# Antibody replacements against a PepSY-like domain from Bergeyella zoohelcum

A site built from strands and loops, with charged side chains and exposed backbone beside hydrophobic groups, poses a problem of balance. A binder has to cover the nonpolar surface while giving each polar group it buries a partner to replace the water it loses. Here that site belongs to the putative beta-lactamase-inhibitor-like PepSY-like domain-containing protein of Bergeyella zoohelcum, and the binder is an antibody Fv.

Target sequence: MKKILITAMTLFVGVIFGQEGPIGFNQLPKNAQSFVNKYFGKGVVSTVIRDKEVSKIDYKVIMKDGTKITFDGRGNWDDVETKGYSVPAALIPVSIRNYVAQNYKGIQIVGIDKESYKYKIELSNRMDLEFNKQGKFIKIGD

Starting antibody: VH: QVQLVQSGAEVKKPGASVKVSCKAFGYTFTLYLIHWVRQAPGQGLEWVGWIYPGSGFTRYAQKFQGRVTMTRDTSISTAYMELSRLRSDDTAVYYCARVDVKLGDALDSWGQGTMVTVSS VL: DIQMTQSPSSVSASVGDRVTIACQASQYIDNDLNWYQQRPGKAPQLLIYAASGLQSGVPSRFSGSGSGTDFTLTINSLQPEDFATYYCQQDYTNRYTFGGGTKLEIK

Here is the predicted structure of the unmutated complex.
């Protein structure tokens, strides 16, 4: 979705250096495999993509239902985007879940991006919210 | 089936205001943004802004900031767009539209349009 | 805001022709690009979402491609009902912007 590090998923492998390409699920870092199984294990994995950049590697898992999960090179998740259902509650800080439930009644959280200094939260109505790392609301994003 | 039904055509003088309505049917009004898009005669589509009906929060295109006000009445599932200090170049068809929850976030459901004519 | 530039502004073609319409974004927008068809006197209708997704009920002669900044709408085997104006629009941000439109005229 928007403003989340999914952009590289549409790029295709051309050269070894700075390339993106499909890999097998078992080629993910083991902790990333466990994460997918634990929180999305009832879904069907469609594609796993390794995105090799100059100084880092990222992994992307695309579920058959369109859900996208991004991991850093160490297998730690940093982005989850779902299609039409809530991101698993365990992935969302409690203060953020409570804020959305109170201020956006009936609207689901369909995306979370863990940045260095903030959380970006995507709502099912396409509004984006920003929270600090302590889970306090900052602003409605663009 | 989603349906957006807009108020009728308006003729206004320069300097006046106009308020266009958009009544929503077939879905829960507070769960989706309502966008407004206009089209001057013979011209392209121009995004005006959106409103979140649940709280009334709005976001406007820079060009309209300070002249447009979007509101809603959730009891009748109706969104409104008011444009003030009208000029002749505000003559346009004004559309409301809703984002479908499908992949892509495109404007899938459109009202029939409201012609606003500003004549001096 | 993200500027969307369409080209050409108009094109004349015959029934059966292949027509290609270009759209360029002023910054990277991933695949967050939609195409609309507007027939005279009517509200716009969605054709293509997410750069290449075909909306339900749209004939398969329509296709979209591209990502990043450069996008293309292609109409294969042009039909009389395809005489319309076509607009691209980005939803990469929630401040939507439209291209200037391409009027398709049948010779």
């Amino acid at each position: 979705m928007k403003k989340i590090l999914i952009t590289a998923m549409t790029l295709f492998v051309g050269v070894i250096f700075g390339q993106e390409g499909p890999i097998g699920f078992n080629q993910l870092p083991k902790n990333a495999q466990s994460f997918v199984n634990k929180y999305f294990g009832k879904g069907v994995v469609s594609t796993v993509i390794r995105d090799k950049e100059v100084s880092k590697i990222d992994y992307k898992v695309i579920m058959k239902d369109g859900t996208k999960i991004t991991f850093d090179g160490r297998g730690n998740w940093d982005d989850v985007e779902t299609k039409g259902y809530s991101v698993p509650a365990a992935l969302i800080p409690v203060s953020i879940r409570n804020y959305v439930a109170q201020n956006y009644k009936g609207i689901q959280i369909v995306g979370i991006d863990k940045e260095s200094y903030k959380y970006k939260i995507e709502l099912s109505n396409r509004m984006d919210l920003e929270f600090n790392k302590q889970g306090k609301f900052i602003k409605i994003g663009d | 089936q989603v349906q957006l039904v807009q108020s009728g055509a308006e003729v206004k003088k320069p300097g006046a205001s106009v308020k266009v309505s958009c009544k929503a049917f077939g879905y829960t009004f507070t769960l989706y943004l309502i966008h407004w898009v206009r089209q001057a005669p013979g011209q392209g589509l121009e995004w005006v802004g959106w409103i979140y009906p649940g709280s009334g929060f709005t976001r406007y295109a820079q060009k309209f900031q300070g002249r447009v006000t979007m509101t809603r009445d959730t009891s009748i599932s109706t969104a409104y767009m008011e444009l003030s200090r009208l000029r002749s170049d505000d003559t346009a068809v004004y559309y409301c539209a809703r984002v479908d929850v499908k992949l892509g976030d495109a404007l899938d459901s459109w009202g029939q349009g409201t012609m606003v004519t500003v004549s001096s | 805001d993200i500027q969307m530039t369409q080209s050409p502004s108009s094109v004349s073609a015959s029934v059966g022709d292949r027509v290609t319409i270009a759209c360029q974004a002023s910054q990277y927008i991933d695949n967050d690009l939609n195409w609309y068809q507007q027939r005279p006197g009517k509200a716009p209708q969605l054709l293509i979402y997410a750069a290449s997704g075909l909306q339900s009920g749209v004939p398969s002669r329509f296709s979209g491609s591209g990502s990043g900044t450069d996008f293309t709408l292609t109409i294969n085997s042009l039909q009389p009902e395809d005489f319309a104006t076509y607009y691209c629009q980005q939803d990469y941000t929630n401040r939507y912007t439209f291209g200037g439109g391409t009027k398709l005229e049948i010779k």

None of these antibodies has been made or assayed, so all structures and binding effects are predictions. Numbering runs sequentially along each chain, without a standard antibody scheme. Each round is compared with the parent sequence, meaning the best design so far.

## Round 1: heavy-chain R59H

Heavy-chain R59H brings a large predicted loss. In the parent sequence, this CDR-H2 arginine hydrogen-bonds to the backbone of target Ile140 and Gly141 and forms a salt bridge with target Asp142. With histidine, the antibody cannot be placed reliably on the target. Being shorter and mostly uncharged, histidine probably cannot sustain that network, and Arg59 stays.

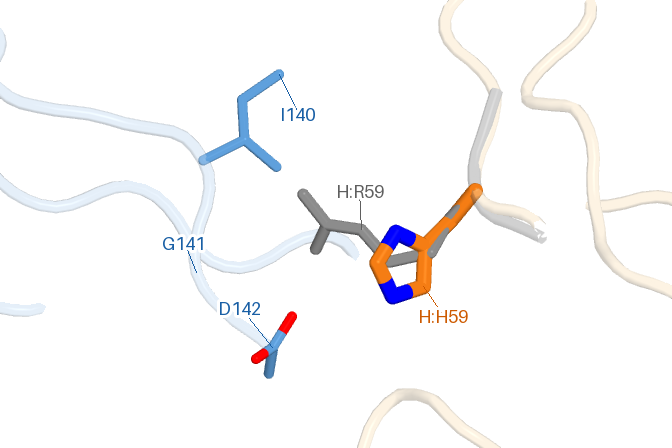
Heavy-chain R59H is overlaid on the parent pose, with the old side chain gray, the new one orange, and target Ile140, Gly141 and Asp142 blue. Here and below, any dashes link polar atoms that lie close in one sampled model; a bond that most other predictions lack is treated as absent in the text.

## Round 2: heavy-chain L33Q/D105S

With heavy-chain L33Q/D105S, the modelled interaction gets much weaker. Leu33 in CDR-H1 originally rests against target Asn125 and Met127. Asp105 in CDR-H3 forms a salt bridge with target Arg126, although it also lies near the like-charged target Glu122. The variant has no dependable binding geometry, and the loss cannot be assigned to either replacement alone. Both are dropped.

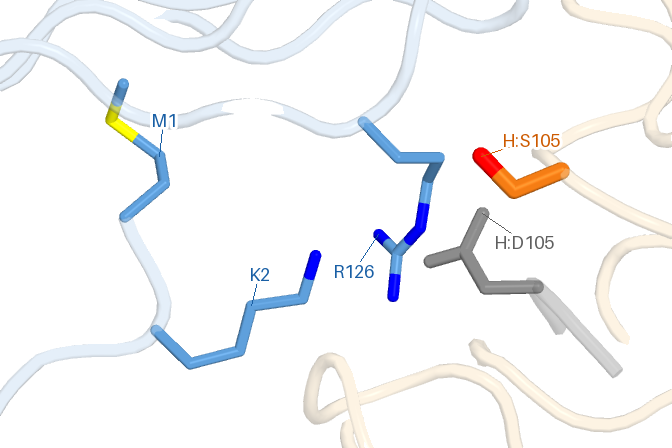
Heavy-chain D105S is shown with target Met1, Lys2 and Arg126.

## Round 3: heavy-chain V99M

Heavy-chain V99M produces a large predicted loss. This CDR-H3 valine only grazes target Arg126, and the variant's placement is uncertain. A longer side chain may be hard to accommodate in this arrangement, but the contacts do not establish a cause. Valine remains.

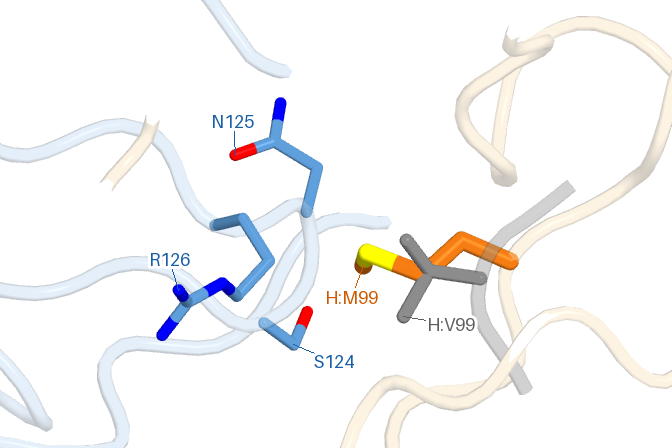
Heavy-chain V99M appears beside target Ser124, Asn125 and Arg126.

## Round 4: heavy-chain F57M / light-chain T93W

Combining heavy-chain F57M with light-chain T93W makes the modelled interaction far weaker. Phe57 in CDR-H2 lies against target Ile140, while Thr93 in CDR-L3 has only marginal contact with target Asp142. No trustworthy pose emerges for the variant. Either removing a ring from the first position or adding a bulky one at the second could be responsible, and neither replacement is kept.

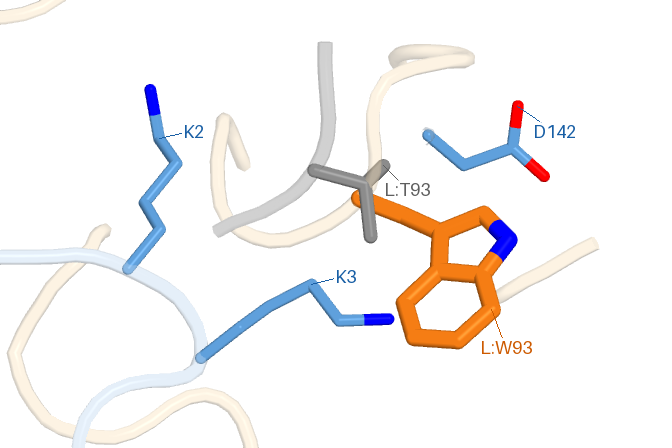
Light-chain T93W is overlaid on the parent pose with target Lys2, Lys3 and Asp142.

## Round 5: light-chain T93Y

Light-chain T93Y gives a large predicted loss. Threonine's slight contact with target Asp142 seems little to give up, yet the tyrosine variant has no well-defined pose. Together with round 4, this suggests that large aromatic groups fit poorly here. Threonine is retained.

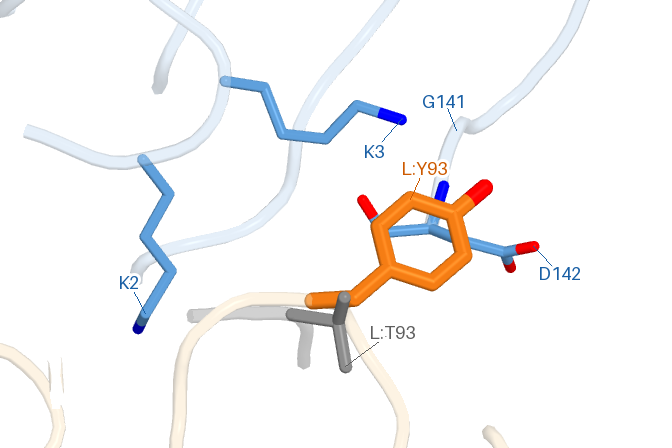
Light-chain T93Y is superimposed on the parent pose with target Lys2, Lys3, Gly141 and Asp142.

## Round 6: heavy-chain L31Y / light-chain D30L

Heavy-chain L31Y with light-chain D30L sharply weakens the modelled interaction. Leu31 in CDR-H1 sits against target Gly106, whereas Asp30 in CDR-L1 has no consistent target partner at this stage. Tyrosine might crowd the target loop, or the lost charge might matter, but the variant's pose is unresolved and the effects cannot be separated. The parent sequence stands.

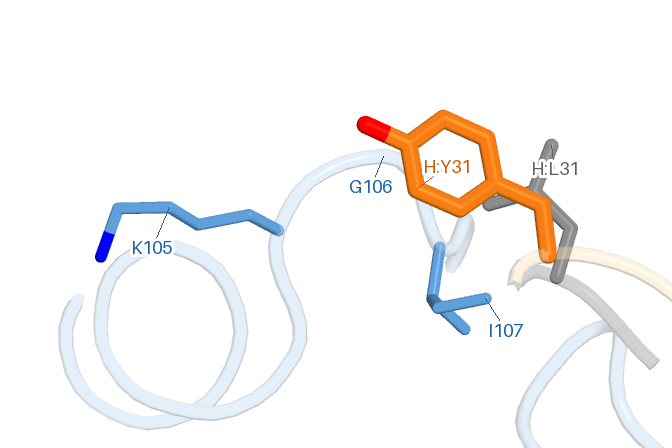
Heavy-chain L31Y is drawn with target Lys105, Gly106 and Ile107.

## Round 7: heavy-chain L103Y / light-chain D30N

For heavy-chain L103Y with light-chain D30N, the result is a large predicted loss. Neither Leu103 in CDR-H3 nor Asp30 in CDR-L1 touches the target consistently, and the variant cannot be positioned with confidence, so the contacts leave this unexplained. Rounds 6 and 7 both remove the same negative charge, though neither isolates it. The pair is discarded.

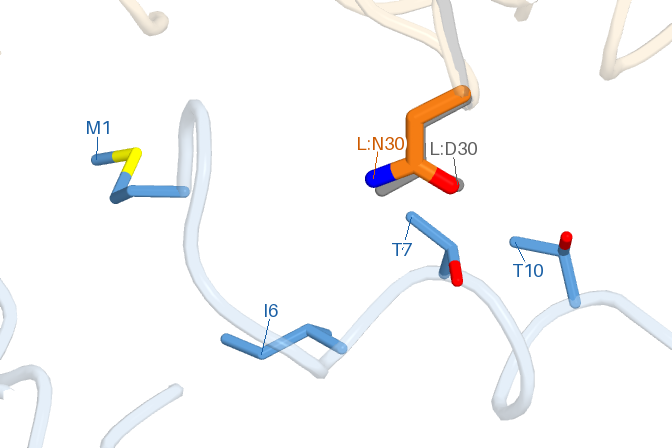
Light-chain D30N is overlaid on the parent pose with target Met1, Ile6, Thr7 and Thr10.

## Round 8: heavy-chain R59Y

Heavy-chain R59Y leaves the modelled interaction much weaker. Arginine's bonds to the target's C-terminal residues give way to an uncertain pose. Tyrosine can donate a hydrogen bond but offers no positive charge to target Asp142, which may explain the loss. Arginine stays.

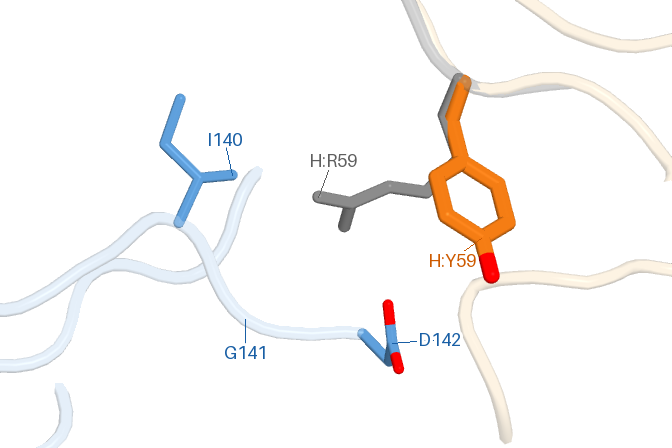
Heavy-chain R59Y is laid over the parent pose beside target Ile140, Gly141 and Asp142.

## Round 9: heavy-chain R59Q

Heavy-chain R59Q also causes a large predicted loss. Glutamine could in principle bond to the backbone of target Ile140 or Gly141, but no reliable pose results. The histidine, tyrosine and glutamine variants together suggest that the starting interface needs arginine's reach and charge. The starting antibody is still the parent sequence.

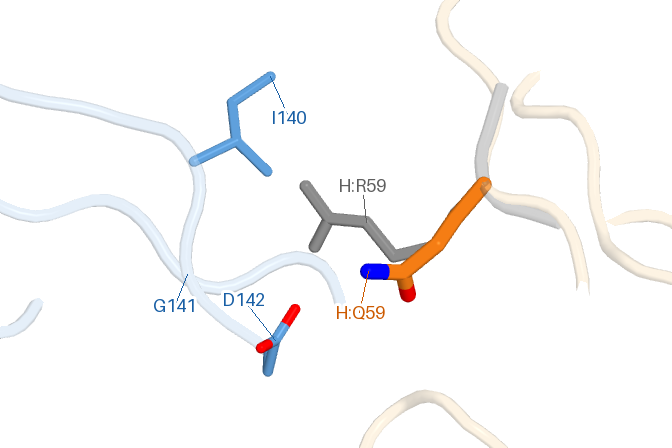
Heavy-chain R59Q is superimposed on the parent pose with target Ile140, Gly141 and Asp142.

## Round 10: heavy-chain L33N

Heavy-chain L33N brings a predicted gain. Where leucine lay against target Asn125 and Met127, asparagine keeps the Asn125 contact and hydrogen-bonds to that residue's backbone. A polar side chain of similar size plausibly satisfies a backbone group that leucine could only cover.

The antibody also shifts. Heavy-chain Trp50, Tyr52 and Phe57 gain contacts with target Arg126, Asn125 and Met127, respectively. Heavy-chain Asp105 is no longer close to target Glu122, and light-chain Asn94 leaves target Asp142. The gain may therefore reflect the whole rearrangement. L33N enters the parent sequence.

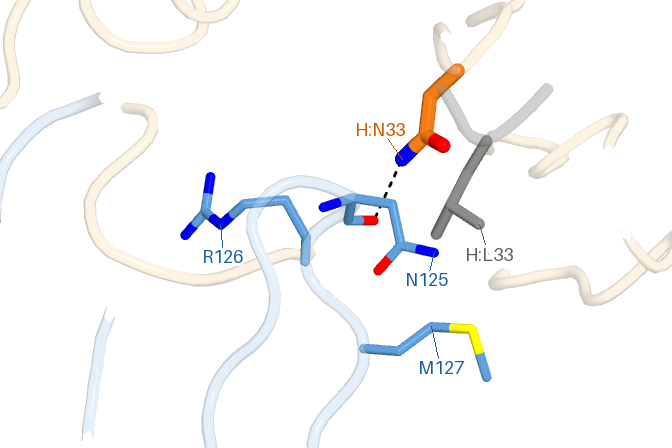
Heavy-chain L33N is shown with target Asn125, Arg126 and Met127.

## Round 11: heavy-chain N33Y

With heavy-chain N33Y, the modelled interaction gets far weaker. The replacement removes the amide that bonds to the backbone of target Asn125, and the antibody's placement becomes doubtful. Tyrosine is probably too large for a space that accepts leucine and favors asparagine. Asn33 is kept.

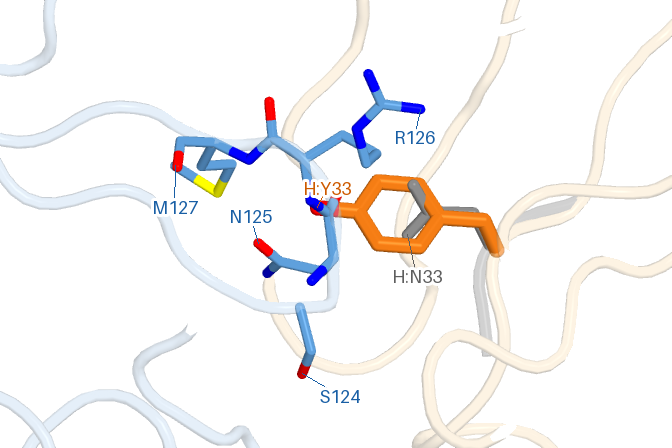
Heavy-chain N33Y is overlaid on the parent pose with target Ser124, Asn125, Arg126 and Met127.

## Round 12: heavy-chain F57Y/T58P

Heavy-chain F57Y/T58P leaves predicted binding essentially unchanged. Tyrosine covers target Met127 and Ile140 as phenylalanine does, consistent with the shared ring doing the work. At heavy-chain position 58, neither threonine nor proline makes lasting contact with the target. The pair is not carried forward.

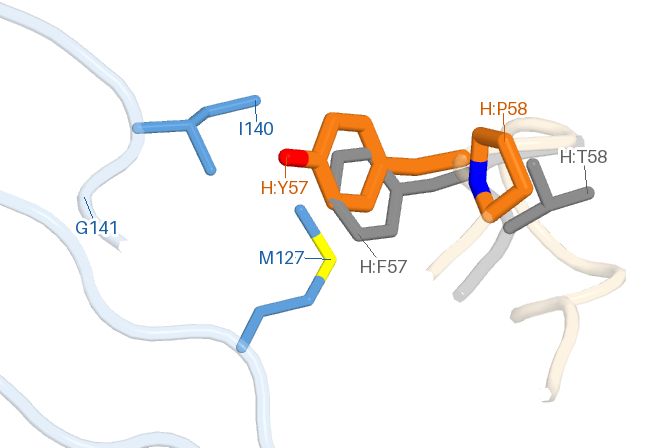
Heavy-chain F57Y/T58P appears with target Met127, Ile140 and Gly141.

## Round 13: heavy-chain D105Y

Heavy-chain D105Y strengthens the modelled interaction. Aspartate's salt bridge with target Arg126 disappears, while tyrosine continues to lie against that residue. An aromatic ring suits arginine's flat, charged end and costs less to remove from water than a carboxylate, which may outweigh the lost ion pair. D105Y joins L33N in the parent sequence.

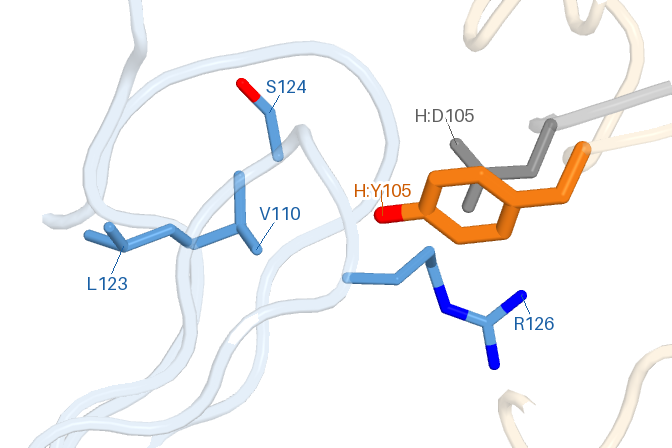
Heavy-chain D105Y is drawn with target Val110, Leu123, Ser124 and Arg126.

## Round 14: heavy-chain V99M

Heavy-chain V99M, applied to the current parent sequence, makes little predicted difference. Valine now has no regular target contact, whereas methionine reaches target Asn125 and Arg126 without evident benefit. The same replacement was very costly in round 3, so its effect depends on the surrounding sequence, perhaps because the shifted pose leaves more room. Valine stays.

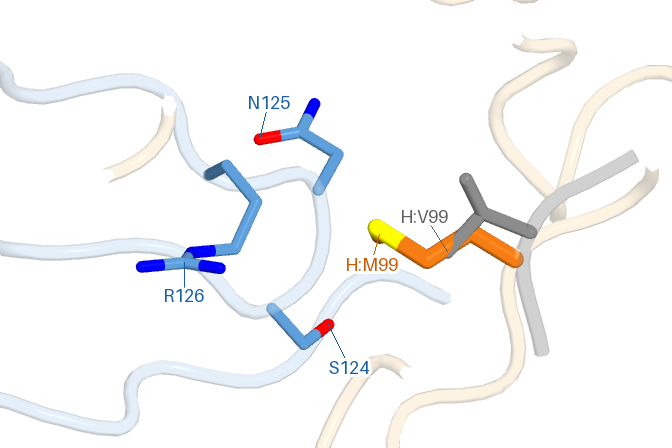
Heavy-chain V99M is shown beside target Ser124, Asn125 and Arg126.

## Round 15: heavy-chain F57W

Heavy-chain F57W results in a predicted loss. Tryptophan touches target Met127 and Ile140 just as phenylalanine does, so the contacts alone do not explain the outcome. Its larger ring system may fit this patch less comfortably. Phe57 remains.

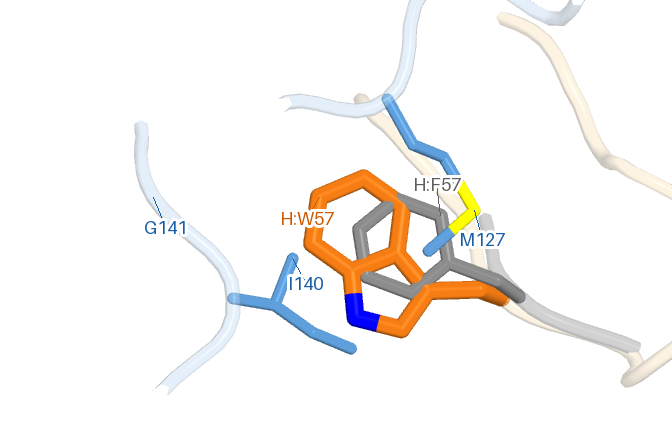
Heavy-chain F57W appears with target Met127, Ile140 and Gly141.

## Round 16: light-chain D91S/N94K

Light-chain D91S/N94K yields a predicted gain. In CDR-L3, Ser91 keeps the hydrogen bond that aspartate made through its own backbone to target Arg126. Lys94, like the asparagine before it, lies against Arg126 and bonds to its backbone, but it adds a salt bridge with target Asp128. A more positive loop plausibly suits that acidic residue, although neither replacement is examined alone.

Elsewhere, heavy-chain Tyr52 gains contact with target Met127, and light-chain Asp30 pairs with target Lys83. Heavy-chain Trp50 leaves target Met127, while heavy-chain Arg59 loses its backbone bond to target Gly141 and its packing against target Asp142. Both replacements are kept.

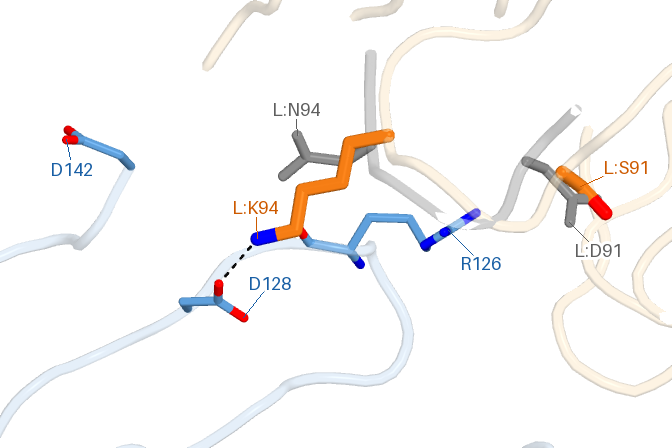
Light-chain D91S/N94K is shown with target Arg126, Asp128 and Asp142.

## The design with heavy-chain L33N/D105Y and light-chain D91S/N94K

The best design in this series combines heavy-chain L33N/D105Y with light-chain D91S/N94K. It shows a large predicted gain over the start, and its interface is modelled with confidence.

Final antibody: VH: QVQLVQSGAEVKKPGASVKVSCKAFGYTFTLYNIHWVRQAPGQGLEWVGWIYPGSGFTRYAQKFQGRVTMTRDTSISTAYMELSRLRSDDTAVYYCARVDVKLGYALDSWGQGTMVTVSS VL: DIQMTQSPSSVSASVGDRVTIACQASQYIDNDLNWYQQRPGKAPQLLIYAASGLQSGVPSRFSGSGSGTDFTLTINSLQPEDFATYYCQQSYTKRYTFGGGTKLEIK

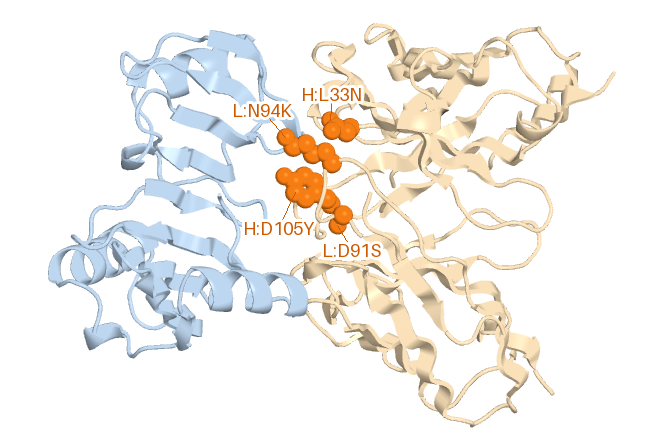
The whole final complex shows the target in pale blue and the antibody in pale orange, with side chains that differ from the start as orange spheres.

## What this target wants from a binder

The predictions favor an interface centered on target Asn125 through Asp128. A compact amide at heavy-chain position 33 bonds to the backbone of target Asn125. Aromatic heavy-chain Trp50 and Tyr105 lie against target Arg126, which also bonds to the backbone of light-chain residues 91 to 93. Light-chain Lys94, favored together with Ser91, supplies a positive partner for target Asp128.

Around this center, the models favor nonpolar cover from the heavy chain: Leu31 on target Gly106, Val101 on target Ser124, Tyr52 across target Tyr104, Ile107, Asn125 and Met127, and a phenylalanine-sized ring at position 57 on target Met127 and Ile140. Acidic light-chain Asp30 and Asp32 complement target Lys83, with Asp30 also reaching target Lys68.

The predictions argue against tyrosine at heavy-chain position 33, tryptophan at heavy-chain position 57 and, at least in the starting antibody, a large aromatic at light-chain position 93. They also favor keeping heavy-chain Arg59 in the starting pose, although it is not among the final interface's main contacts. Overall, they reward matched size and chemistry, and added contact alone does not ensure a predicted gain.